# Designing a minibinder against the ribosomal subunit interface protein

The target was the bacterial ribosomal subunit interface protein.

Target sequence: MSRLKINFETPQFTADKSLLDYISIKLAKAENYFDNIQSIDVYLKLENAGQIKDKQVDLKLRVPGKTLLASGADKSFEAAYDQAAGGLKKQILKYKERLRVSK

Starting minibinder: SDALKEAIAAGAIEIFAGIVGNPDVDYDLNFIAFQIQEKYGLTSEQRKRLLALFKRLNKEAGDDDDKLAKLVKENRDKIRKQMRKAIFGD

Every structure and binding outcome here is a prediction from modeled complexes of target and binder, not a measurement.

## Charged contacts on the binder's helices

The first step was D65V, in the binder's fourth helix, and this variant was predicted to bind less tightly than the starting design. D65 had formed salt bridges with the target's K94 and R98, whereas valine only grazed R98. Losing the negative charge beside this basic patch probably explains the drop. The starting sequence remained the working design.

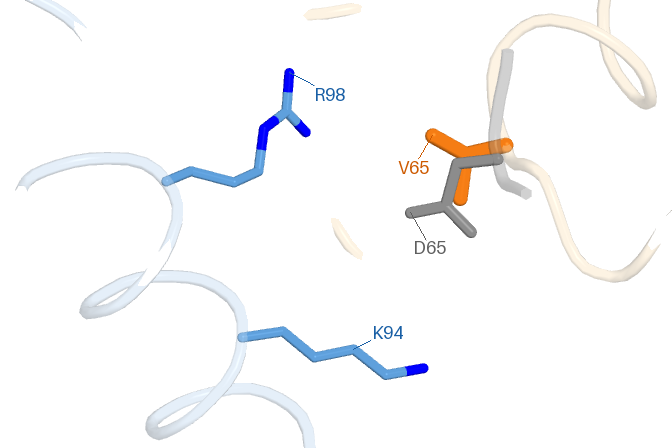
D65V beside the target's K94 and R98, with the old side chain in gray, the new one in orange and target residues in blue. Dashes in these pictures mark polar contacts in a single prediction; the text goes by what most predictions agree on, which may be fewer bonds.

With F34W+L42F+R47I, predicted binding suffered. In the binder's second helix, F34 had rested against the target's Q56, S71, G72 and A73. R47, in the third helix, had paired with the target's E47, while loop residue L42 had no consistent partner. The variant could not be placed reliably on the target. An oversized tryptophan or a lost salt bridge could have been responsible, but neither was tested alone.

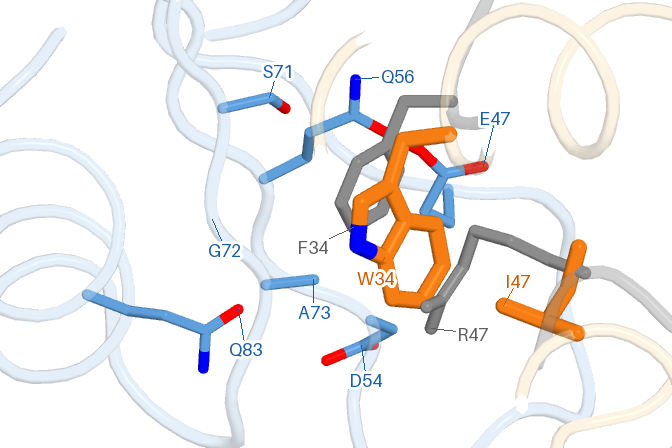
F34W and R47I with the target's E47, D54, Q56, S71, G72, A73 and Q83.

The computed verdict on Y27E+E38L+R47E was greatly reduced binding. Y27, on the binder's strand, had made a backbone hydrogen bond to the target's Q91, and E38, in the second helix, a salt bridge with the target's K45. Leucine cannot form that bridge, and reversing the charge of R47 would set an acid against the target's E47. No trustworthy model of the complex emerged, so these remain possible causes.

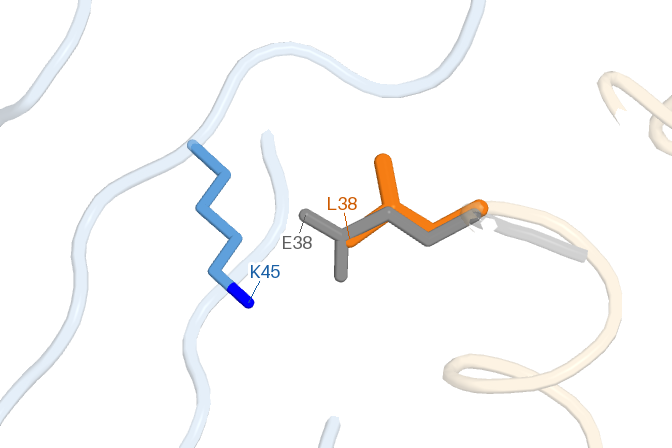
E38L near the target's K45, with the variant laid onto the earlier design's pose.

## A peripheral loop and the binder's strand

The T43L variant was predicted to bind about as tightly as the working design. T43 sat in a binder loop without a lasting target contact, and leucine only brushed the target's N48 and G50. The added hydrophobic surface apparently had little to bury itself against, and the mutation was not kept.

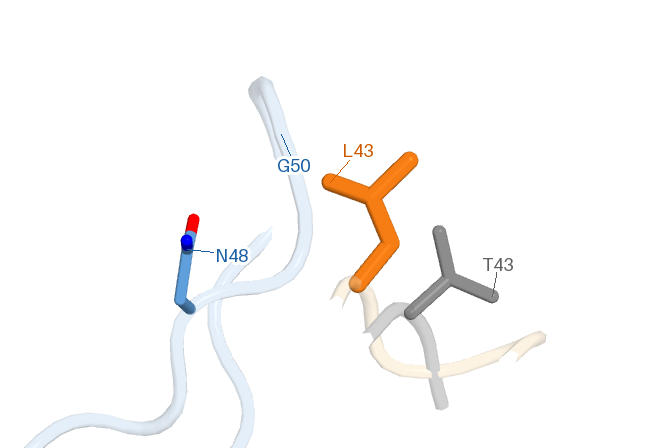
T43L beside the target's N48 and G50.

For V25K, modeled binding weakened. V25 had lain against the target's L69, where the binder's strand paired with a target strand. Valine suits such a site because it is hydrophobic and its branched side chain favors the strand conformation. A flexible, charged lysine probably served less well, although the variant's placement was too uncertain to show how.

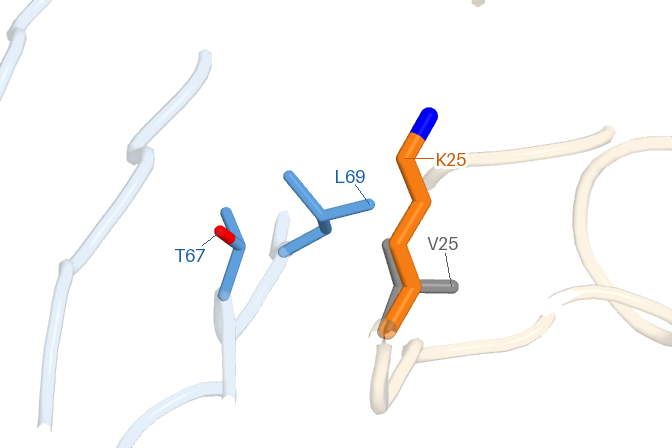
V25K with the target's T67 and L69.

The prediction for V25E+E38D+R47Q was reduced binding. This combination put a charge in place of the valine facing the target's L69, shortened the acid that reached its K45, and neutralized the partner of its E47. Any of these could have hurt, and the model gave no dependable arrangement. The working design was still the starting sequence.

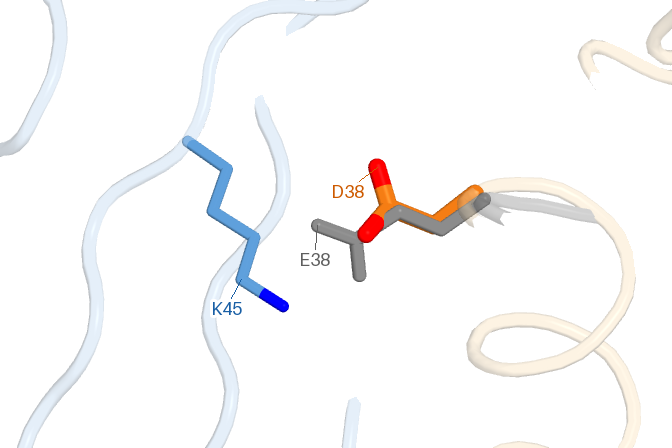
E38D next to the target's K45.

## The second helix against the target's sheet

The F34V variant was predicted to bind more tightly than the working design. Phenylalanine had covered the target's Q56, S71, G72 and A73, while valine packed only against S71. New hydrogen bonds appeared nearby, however: the binder's N30 reached the target's Q83 and the backbone of S71, and the binder's Q37 reached the target's Q56. Removing the bulky ring may have let the helix settle so that its polar side chains could engage. F34V was carried forward.

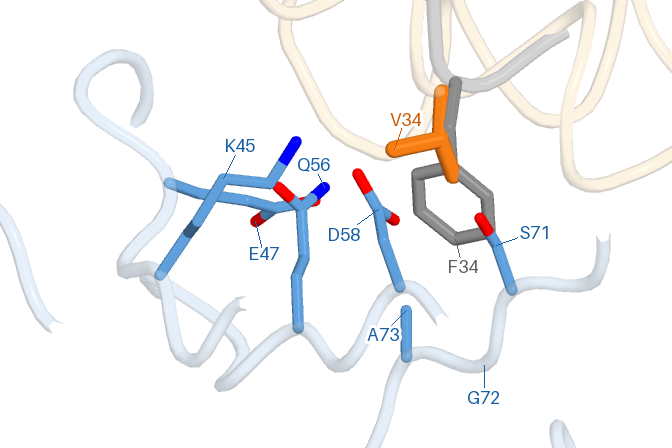
F34V among the target's K45, E47, Q56, D58, S71, G72 and A73.

With F31Y+V34L+G41N, predicted binding improved. In the second helix, Y31 lay over the target's L69, A70 and S71, as phenylalanine had. L34 regained the wider footprint on the target's Q56, S71, G72 and A73, while loop residue N41 only skimmed its N48 and A49. The binder's Q37 lost its hydrogen bond to the target's Q56, and the binder's R47 its salt bridge to the target's E47.

Leucine may have offered broad packing without the rigid bulk of a ring, but this step cannot credit any one mutation. All three entered the working design.

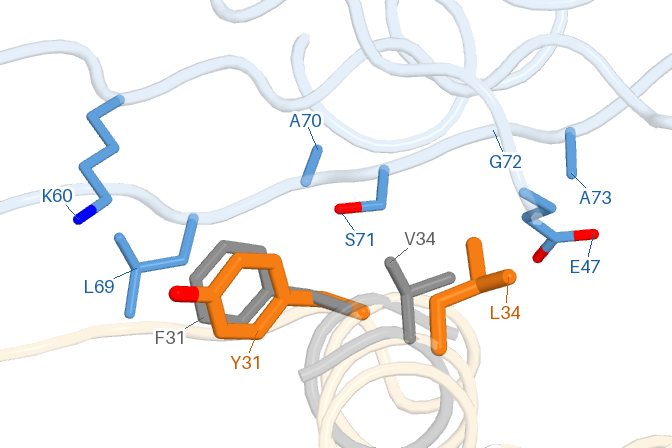
F31Y and V34L with the target's E47, K60 and L69 through A73.

## Along the strand and its preceding loop

The computed verdict on Y27T was weaker binding. Threonine kept the backbone hydrogen bond to the target's Q91 and added packing against its L69, so the contacts do not explain the loss. Tyrosine stayed.

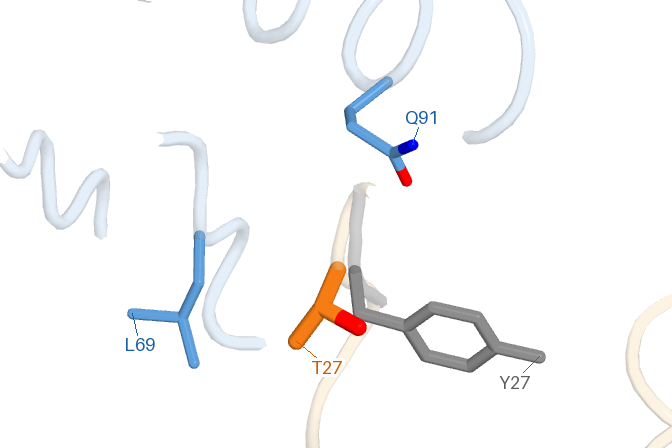
Y27T with the target's L69 and Q91.

The P23W variant was expected to bind less tightly than the working design. In the loop leading into the binder's strand, proline and tryptophan made the same backbone hydrogen bond to the target's K66. Proline's rigidity may have helped shape the loop, but the contacts offer no explanation.

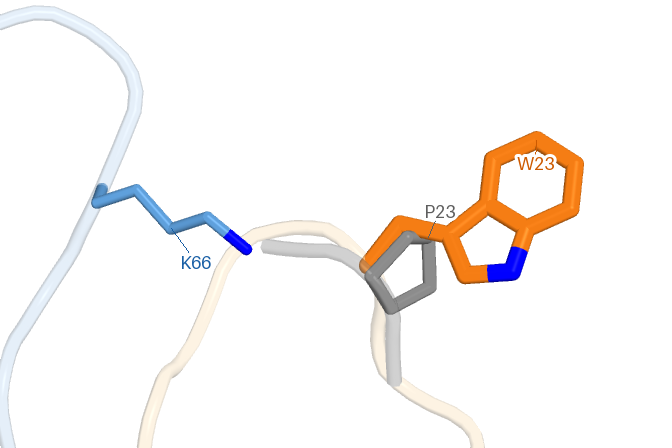
P23W beside the target's K66.

As for Y27K, modeled binding suffered badly. Lysine lost the backbone hydrogen bond to the target's Q91, and the disturbance spread. The binder's D26 and D28 lost their backbone pairing with the target's L69, and the binder's Y31 shifted off the target's A70 and met its D58. D28 gained packing against the target's L69 and a hydrogen bond to its S71 backbone, but these apparently could not make up for the frayed strand pairing.

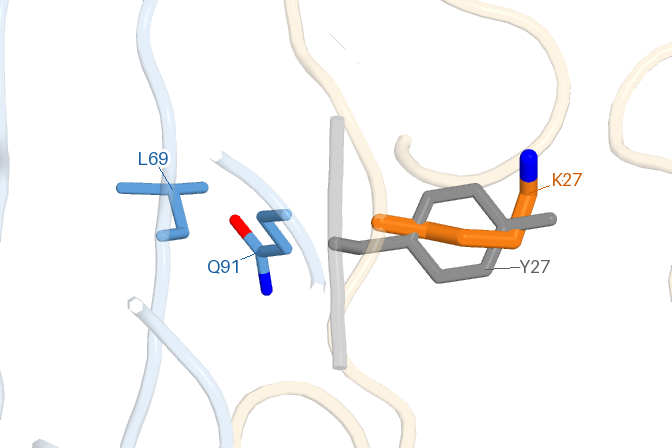
Y27K with the target's L69 and Q91.

The prediction for D28N+E38V+D65E was sharply reduced binding. D28 had paired with the backbone of the target's L69 and leaned on its A70, whereas asparagine made only glancing contact with L69 and Q91. V38 gave up the salt bridge to the target's K45, while E65 preserved the one to its K94. The backbone hydrogen bond to the target's Q91 also moved from the binder's Y27 to D26, suggesting that the strand had slipped. The effects could not be separated, and the working design was unchanged.

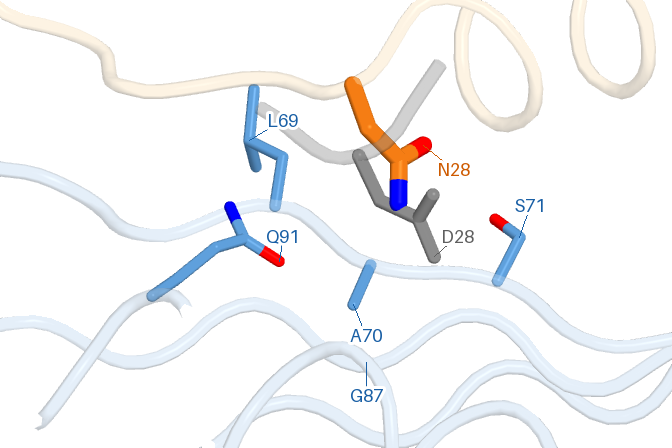
D28N among the target's L69, A70, S71, G87 and Q91.

## The second helix and the loop beyond it

The Y31Q variant was predicted to bind far less tightly than the working design. Tyrosine had spread across the target's L69, A70 and S71, and with glutamine the binder found no reliable position. Small residues such as alanine and serine leave a shallow surface on a sheet, which a broad ring probably covers better than a slender polar chain.

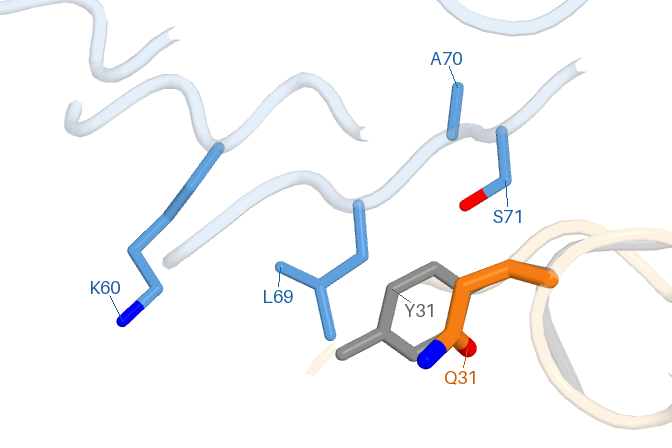
Y31Q with the target's K60, L69, A70 and S71.

With L42F alone, predicted binding was essentially unaffected. Both leucine and phenylalanine made only slight contact with the target's A49, and the mutation was not kept. This hints that L42F was not the main problem in F34W+L42F+R47I, though the working design had changed since then.

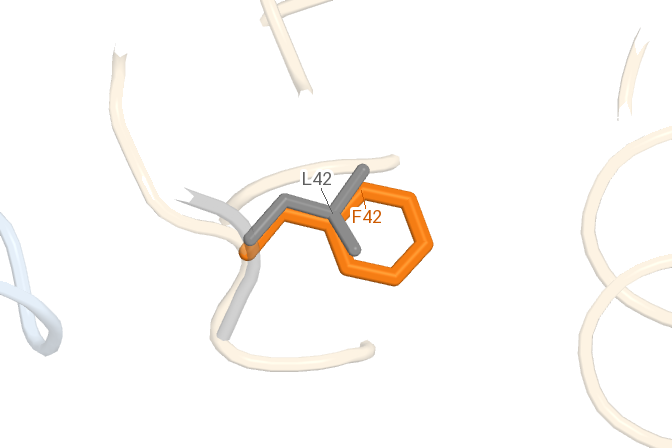
L42F, with no target residue close enough to be drawn.

## Where the strand meets the target's helix

The computed verdict on D26L was improved binding. Aspartate had packed against the target's K66 and L68 and formed salt bridges with K66 and R98. Leucine gave up those bridges, kept the backbone pairing with the target's T67 and L69, and nestled among its L68, Q91, K94 and Y95.

The nearby positive charges make this look like a site for an acid, but a leucine, a tyrosine ring and the carbon stem of a lysine also offer hydrophobic surface. Burying that surface was probably worth more than salt bridges that must compete with water. D26L joined the working design.

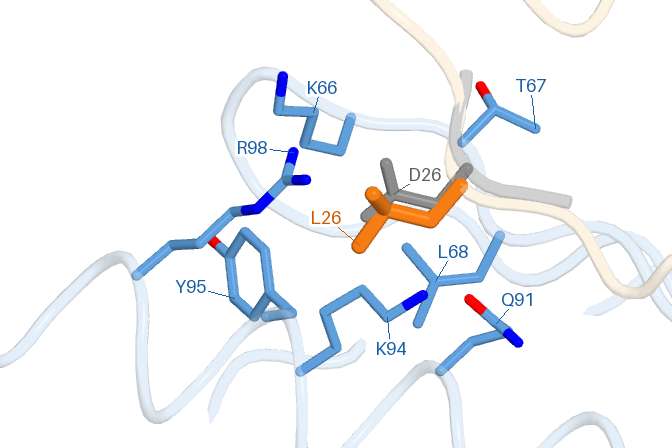
D26L among the target's K66, T67, L68, Q91, K94, Y95 and R98.

## The sheet-facing side of the second helix

The Y31L+Q35H+L42N variant was predicted to bind much less tightly than the working design. It removed the ring covering the target's L69, A70 and S71, replaced a glutamine that hydrogen-bonded to its D58, and altered a loop residue that only grazed its E47 and A49. The complex could not be modeled with confidence. Loss of the ring would fit the Y31Q result, but the other mutations may have contributed, and none was kept.

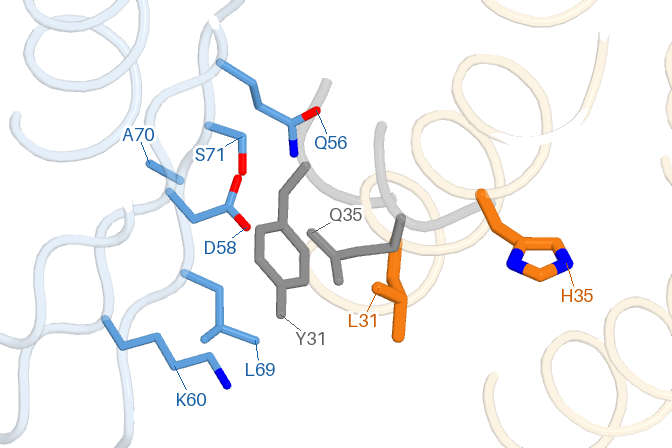
Y31L and Q35H near the target's Q56, D58, K60, L69, A70 and S71, with the variant laid onto the earlier design's pose.

## The whole interface

The best design combined D26L+F31Y+F34L+G41N. It was predicted to bind far better than the start, and its interface was modeled with confidence.

Final sequence: SDALKEAIAAGAIEIFAGIVGNPDVLYDLNYIALQIQEKYNLTSEQRKRLLALFKRLNKEAGDDDDKLAKLVKENRDKIRKQMRKAIFGD

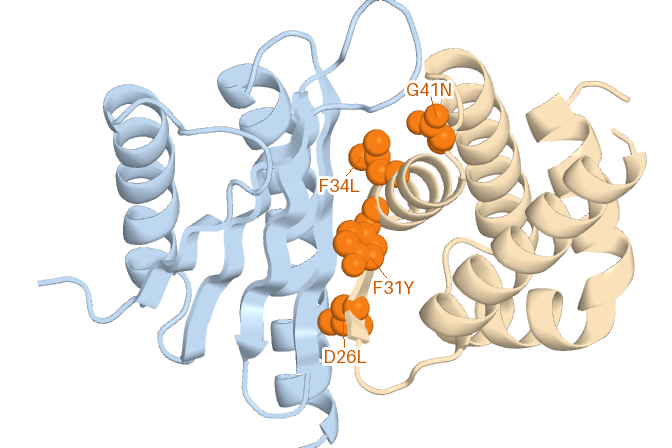
The final complex, with the target in pale blue, the binder in pale orange and side chains that differ from the start as orange spheres.

The predictions favor a binder that pairs its backbone with the target's T67 and L69, here through binder positions 24, 26 and 28. Along that stretch they favor valine at 25 against the target's L69, and leucine at 26 between its L68 and the helix bearing Q91, K94 and Y95. The binder's P23 and Y27 outperformed their replacements even though their hydrogen bonds used the backbone, so such positions should not be assumed free to vary.

On the binder's second helix, the predictions favor an aromatic ring at 31 over the target's L69 to S71, and a medium-sized aliphatic residue at 34. Polar residues surrounded this core, with the binder's N30 reaching the target's S71 and Q83, Q35 its D58, and Q37 and S44 its E47. An acid at binder position 65 is favored opposite the target's K94 and R98. The binder's D28, E38 and R47 also look worth keeping, though they were only changed in combinations.

The models argue against a charge at binder position 25 or 27, loss of the ring at 31, and anything that loosens the strand pairing. Larger hydrophobic residues at loop positions 42 and 43 brought no predicted gain.